Side-chain changes in a nanobody against a PTS sugar transporter subunit IIA

The nanobody covered a patch of loops and neighbouring helices on PTS sugar transporter subunit IIA from Sporolactobacillus, a surface where hydrophobic side chains lay among polar and charged ones. Target and binder were modelled together, so every structure and binding outcome described here is a prediction, not a measurement.

Target sequence: MTIQIGFQSSDIYSLSAANQQELFNLLGEELVKRGDVVETFSEAVYNREKQYPTALDMQPVFAGGPNIAIPHTEPRYCKSRKVVVVRLSQPIDFYNMINPKQNLPVQYLFAILNNDPSTQTNILASLMDLFKSDHFLEKLGKAANSNDVYDVLKQYANVVCA

Starting nanobody: EVQLVESGGGLVQPGGSLRLSCAASGRTISGFPVGWFRQAPGQEREFVALILQNDAFTDYSDSAKGRFTISRDNAKNTVYLQMNSLKPEDTGVYFCAARDILREEGMYWGQGTQVTVSS

Folding the sequences together gives this model.
Amino acid sequence: MTIQIGFQSSDIYSLSAANQQELFNLLGEELVKRGDVVETFSEAVYNREKQYPTALDMQPVFAGGPNIAIPHTEPRYCKSRKVVVVRLSQPIDFYNMINPKQNLPVQYLFAILNNDPSTQTNILASLMDLFKSDHFLEKLGKAANSNDVYDVLKQYANVVCA
Amino acid sequence: EVQLVESGGGLVQPGGSLRLSCAASGRTISGFPVGWFRQAPGQEREFVALILQNDAFTDYSDSAKGRFTISRDNAKNTVYLQMNSLKPEDTGVYFCAARDILREEGMYWGQGTQVTVSS
């Protein structure tokens, strides 16, 4: 099974936020500074998440492991093509992408940035392959900081230097 | 665009089985999360089961666990719901929904197939 997502250590964040709005504001501010998104990204991704949730219930895959959300927005808000990983200091409530009445405590975001819609066809499948990998969710759940997260990702996915 | 057509519903006795199909056309749904929902008369539509890219990522409502199995055949662009040990409270219209989360803002819904469980 080939996992084709490259991760850079600089795209892995640890954030503390009280709610989704604060979380996306903090994340968006950092991504604007790095030139990865436009200034309106945080509002766009927050509004999209509220209307079209992206959380995944990981308990069927590994009970007791972290739940994950994959927030994203339209290509016009993105200046790059990458996955940004956010470890939350405490879980934040998100809604399930298929069962939108189900509230899930989410510990990690795998935010998808894609400024070229012609090339994004396999990113979701690649993320799902990563998340189901043996011991991945267990190891991710034990990570204490962004360096630990990067070390876990290196075991399962290609690391790409840009 | 994606069009979804459910089939396989019908009348069945309590304890019986049915297999529902959700056939997709227009585009492949092999990369899409898919859910089954049901709605009894006068009730809100309720979640039954979901499947992501494959069977490692499935989940079920409490009422469906242990009795229902969701699966997919990507070569046929089709998602299935195997329903065993059916009960009268399983009666309703069953809808499938698929979501292209990277490209679309909402779900594509089928028109539904009727399941009736009666003695």

Residues are numbered sequentially along each chain, with no antibody numbering scheme. At the outset, the binder's CDR2 lay against target L56, M58, V61, M128, F131 and K132, while its CDR3 reached target R48, Y52, I70, H72 and L124. Target M97 and I98 met residues from several parts of the binder, and framework E44 formed a salt bridge with target K101. Each mutant carried a single change and was compared with its parent, the best design up to that point.

1. Seemingly, the I101F mutant had a higher predicted affinity for the target than its parent, the starting nanobody. In CDR3, I101 had rested against target I70, M97 and L124, with its backbone hydrogen-bonded to target H72. Phenylalanine preserved all of this and added side-chain contact with target T54 and H72. The broad, flat ring probably filled this largely hydrophobic site more completely than the branched isoleucine had. The mutant became the parent.

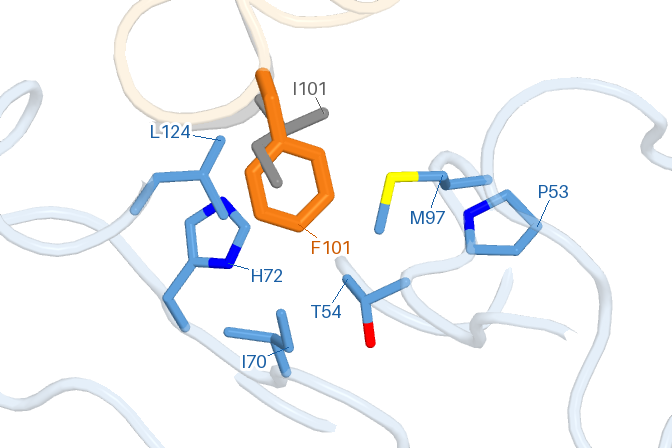
Close-up of I101F with target P53, T54, I70, H72, M97 and L124, showing the old side chain in gray, the new one in orange and the target's residues in blue. Here and below, any dashes link polar atoms that lie close in one sampled model; the text counts only contacts that most of the models share.

2. When introduced into this binder, R103Y severely impaired predicted binding. R103, also in CDR3, had made no lasting contact with the target, so it might have looked free to vary. Yet with tyrosine in its place, the binder could not be positioned reliably on the target. The contacts offered no explanation, and the parent kept its arginine.

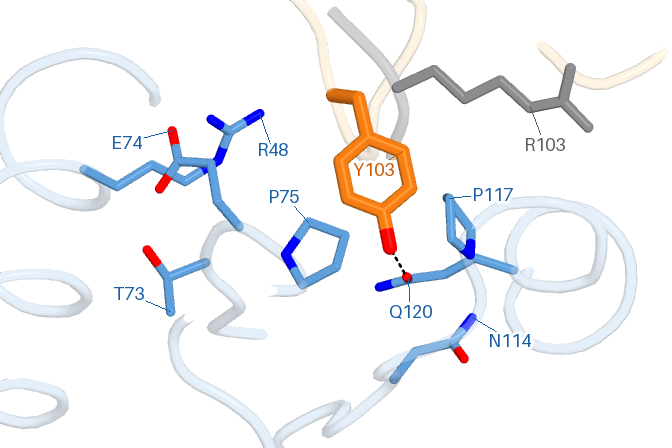
Close-up of R103Y with target R48, T73, E74, P75, N114, P117 and Q120.

3. For R103W, the prediction was a large setback. Like tyrosine, tryptophan replaced a flexible, positively charged side chain with a bulky, neutral ring system, and again no dependable model of the complex emerged. Any reason remained a guess, although the arginine may have mattered to the shape or charge of the loop. The change was discarded.

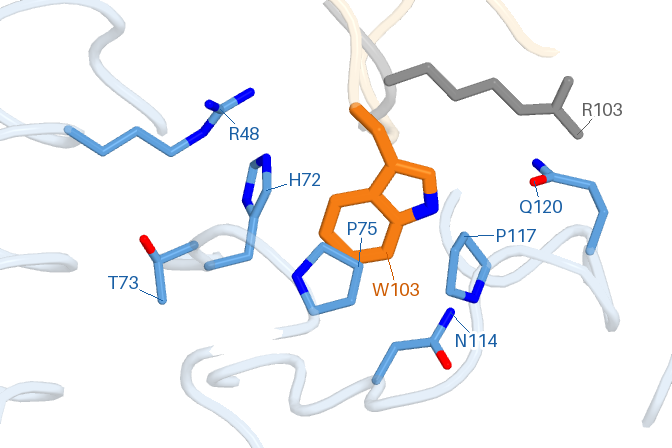
Close-up of R103W with target R48, H72, T73, P75, N114, P117 and Q120.

4. With R103N, the binder appeared in the model to bind less tightly. The small, polar asparagine only grazed target R48. Elsewhere, binder R99 came close to that same arginine, bringing like charges together, while binder P33 lost contact with target I98 and binder D59 with target P60. Since a small replacement also fared poorly, bulk alone could not account for the results at 103. Arginine seemed to contribute indirectly, and it was retained.

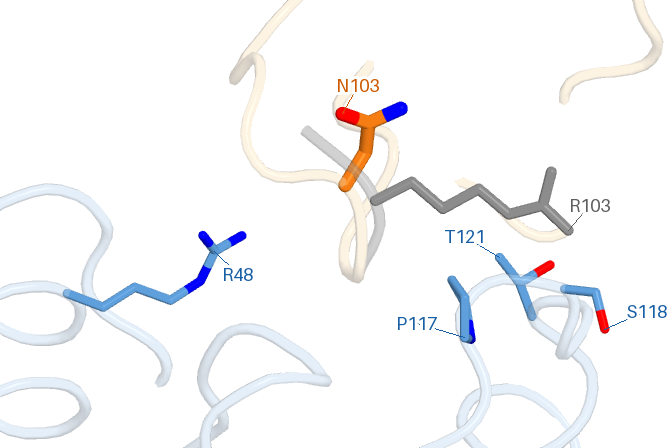
Close-up of R103N with target R48, P117, S118 and T121.

5. The L102W mutant was assessed next, and its predicted binding was stronger than the parent's. In CDR3, L102 had touched target H72, Q120 and T121. Tryptophan kept H72 and Q120, gave up T121 and reached the strand residue I112, while its backbone formed a hydrogen bond with target R48. The backbones of binder F101 and R103 also bonded to R48, and binder E104 took over the salt bridge to it from E105. E105 in turn left target Y52 and moved away from the like charge of target E74. The gain may have come from the large indole covering hydrophobic surface, from the rearranged polar contacts, or from both. W102 joined F101 in the parent.

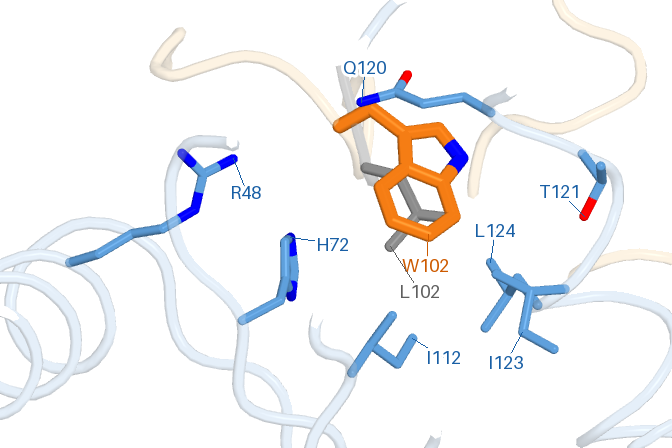
Close-up of L102W with target R48, H72, I112, Q120, T121, I123 and L124.

6. The modelled interaction between the target and the L52F mutant benefited greatly. In CDR2, L52 had lain against target L56 and M97. Phenylalanine held both and extended to the helical residues L124 and M128, spanning the loop and helix sides of the hydrophobic patch. New contacts also appeared between binder F57 and target L56, binder W102 and target L124, and binder M107 and target I98. Binder R99 lost its hydrogen bond to the backbone of target Y52, and the backbone of binder R103 lost its bond to target R48, but the fuller nonpolar packing apparently outweighed these losses. The parent now carried F52, F101 and W102.

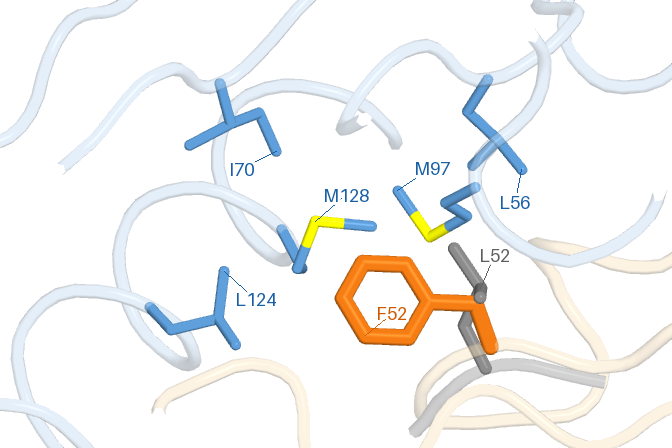
Close-up of L52F with target L56, I70, M97, L124 and M128.

7. The P33M mutant's predicted affinity was far lower than the parent's. The compact proline in CDR1 had touched both target M97 and I98, whereas methionine, despite its length, touched only M97. CDR2 loosened as well: binder Q53 parted from target M128, A56 from target K132 and F57 from target L56. Binder R99 regained its bond to the backbone of target Y52 and F101 reached target I112, without making up the difference. Proline's rigid ring may have provided a fit that a flexible chain could not, and it stayed.

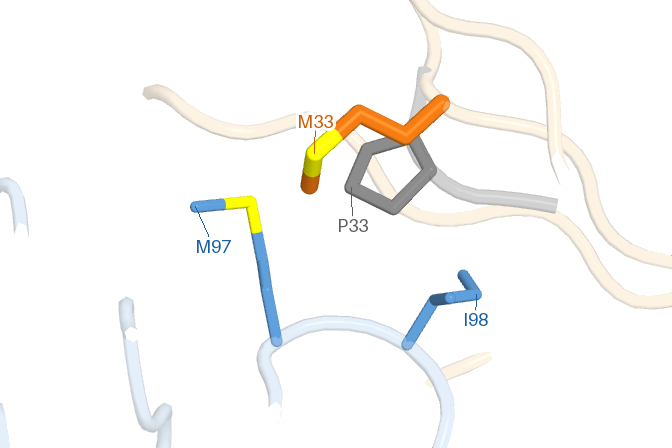
Close-up of P33M with target M97 and I98.

8. Introducing A56G sharply impaired binding in the prediction. The methyl group of this CDR2 alanine had rested on target K132, which glycine scarcely reached. Farther away, binder P33 lost contact with target M97, E104 its packing against target R48, and M107 its contact with target I98. Binder R99 and R103 recovered their hydrogen bonds, and F101 touched target I112. The penalty was large for a single methyl group, so glycine's extra backbone freedom may also have unsettled the loop. Alanine was kept.

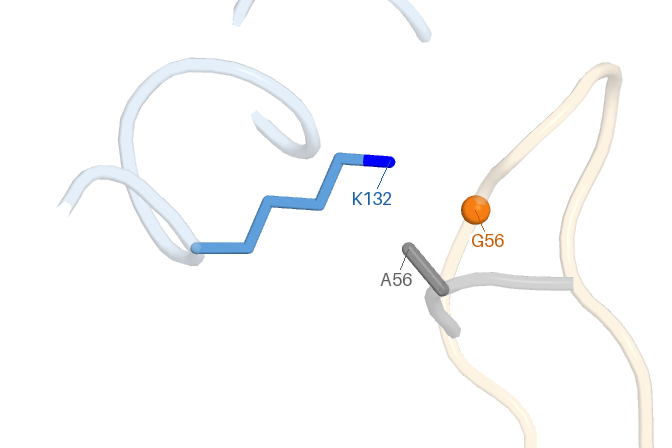
Close-up of A56G with target K132, with the old binder laid onto the new pose.

9. F52S amounted to a predicted setback. Where the ring had joined target L56, M97, L124 and M128, the small, polar serine made no persistent contact. Its CDR2 neighbours found other partners, with binder Q53 meeting target M97, N54 meeting target A125 and A56 meeting target M128. However, A56 and F57 both left target K132, and F57 also left target F131. Together with the leucine result, this suggested that position 52 needed a large hydrophobic side chain to fill the space. The parent was unchanged.

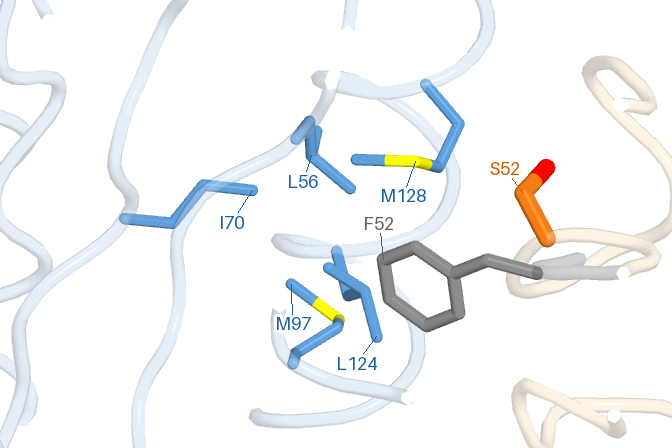
Close-up of F52S with target L56, I70, M97, L124 and M128.

10. With F101V, the binder was predicted to bind much less tightly. Valine still touched target L124, and its backbone bonded to target H72 and now R48, but the ring's packing against target T54, I70, H72 and M97 disappeared. Binder F57 also lost target L56, while R99 regained its bond to the backbone of target Y52. Valine was probably too short to fill the site, and the added hydrogen bonds did not compensate. F101 remained.

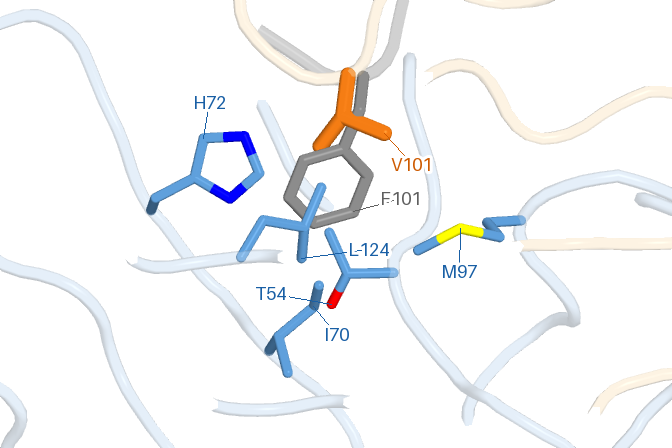
Close-up of F101V with target T54, I70, H72, M97 and L124.

11. For the A56W mutant, computed binding was weaker than the parent's. Tryptophan kept alanine's contact with target K132 and added target M128. Binder N54 also met M128, framework F37 met target I98, and the backbone of framework R45 bonded to target K101. In exchange, binder P33 lost target M97, Q53 lost target M128 and F57 lost target F131. The bulky ring seemed to shift the binder at the cost of existing packing. With glycine also disfavored, a small side chain appeared to suit position 56, and alanine stayed.

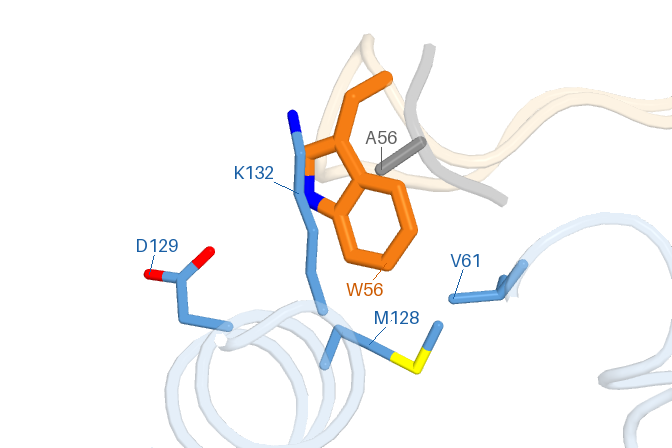
Close-up of A56W with target V61, M128, D129 and K132.

12. The predicted interaction between the target and the F101Y mutant suffered badly. Tyrosine differs from phenylalanine only by a hydroxyl group, yet the complex could no longer be modelled with confidence, leaving no new contacts to inspect. The site lined by target T54, I70, H72, M97 and L124 may have had neither room nor a hydrogen-bonding partner for that group. The change was not adopted.

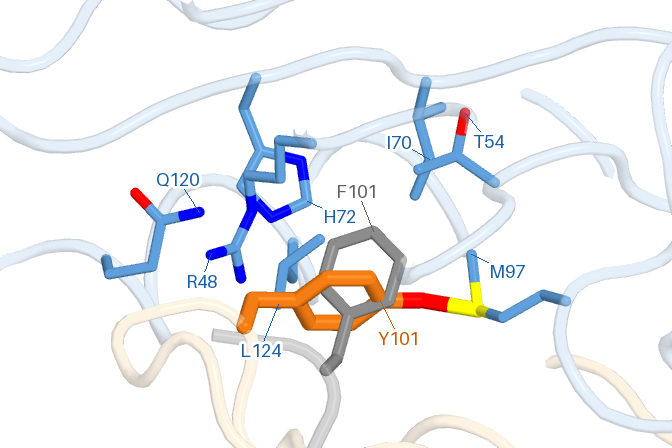
Close-up of F101Y with target R48, T54, I70, H72, M97, Q120 and L124.

13. The F101L mutant seemingly had a much lower affinity than the parent, by prediction. Leucine retained target M97 and L124 but no longer packed against target T54, I70 or H72. As with valine, the backbone bonded to target R48 and H72, and binder R99 bonded to the backbone of target Y52. Hydrophobicity alone was evidently insufficient: isoleucine, valine and leucine all fell short of phenylalanine, which pointed to the ring's reach and flat shape. The parent kept F101.

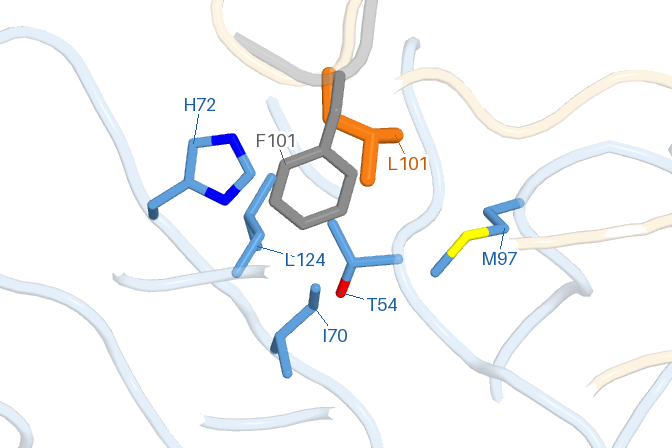
Close-up of F101L with target T54, I70, H72, M97 and L124.

14. Placed in this binder, F101P greatly impaired predicted binding, and the resulting pose was too uncertain to interpret. Proline removed the aromatic ring that had reached from target T54 to L124. It also restricts the backbone and lacks an amide hydrogen, which could have disturbed a stretch of CDR3 that had hydrogen-bonded to target H72. This change was dropped too.

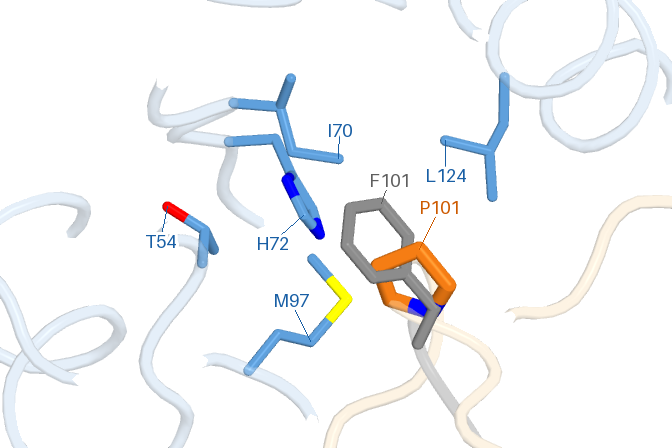
Close-up of F101P with target T54, I70, H72, M97 and L124.

15. In summary, Q53V was a predicted setback. The CDR2 glutamine had lain along target L124 and M128, whereas valine touched only L124. Binder F37 gained contact with target I98, and R99 and R103 recovered their hydrogen bonds, but these did not offset the change. Although valine is more hydrophobic, glutamine's greater length probably mattered more here. Q53 was retained.

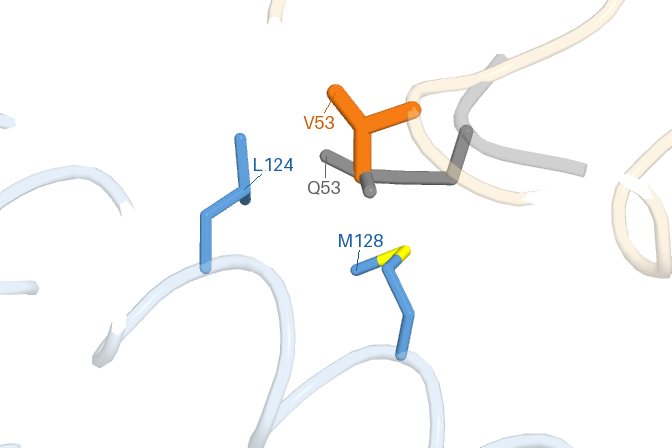
Close-up of Q53V with target L124 and M128.

The best design overall combined L52F, I101F and L102W. It was predicted to bind far better than the starting nanobody, with a confidently modelled interface.

Final nanobody: EVQLVESGGGLVQPGGSLRLSCAASGRTISGFPVGWFRQAPGQEREFVALIFQNDAFTDYSDSAKGRFTISRDNAKNTVYLQMNSLKPEDTGVYFCAARDFWREEGMYWGQGTQVTVSS

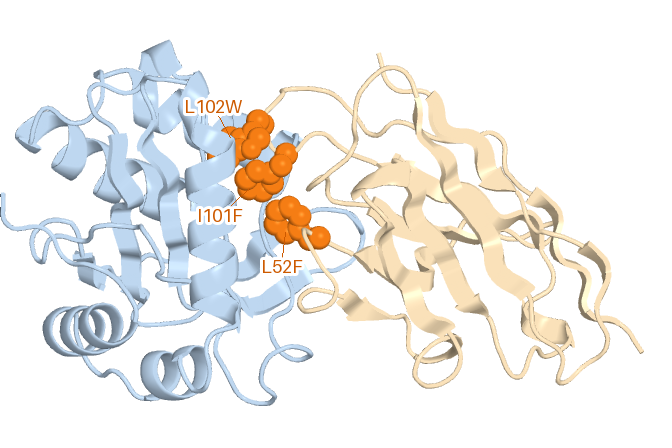
The whole final complex, with the target in pale blue, the binder in pale orange and the side chains that differ from the start as orange spheres.

For this target, the predictions favored aromatic side chains at three binder positions that converged on target L124. Phenylalanine at 52 linked target L56 and M97 to L124 and M128. Phenylalanine at 101 filled the site bounded by target T54, I70, H72 and M97, and tryptophan at 102 extended the coverage to target I112 and Q120.

Around this core, the predictions favored a compact proline at 33 against target M97 and I98, a long glutamine at 53 reaching target M128, a small alanine at 56 beside target K132, and arginine at 103 despite its lack of steady contact. Other binder residues supported the modelled interface but were never varied. F57 spread across the patch from target L56 to F131, R99 bonded to the backbone of target P53 and M97, and E44 and E104 formed salt bridges with target K101 and R48, respectively.

The changes to avoid, according to the predictions, were an aliphatic residue, tyrosine or proline at 101, a small polar residue at 52, a short side chain at 53, methionine at 33, glycine or a bulky ring at 56, and tyrosine, tryptophan or asparagine at 103. Added size seemed to help where it filled hydrophobic space while preserving the neighbouring packing, and extra backbone hydrogen bonds did not make up for losing that fit.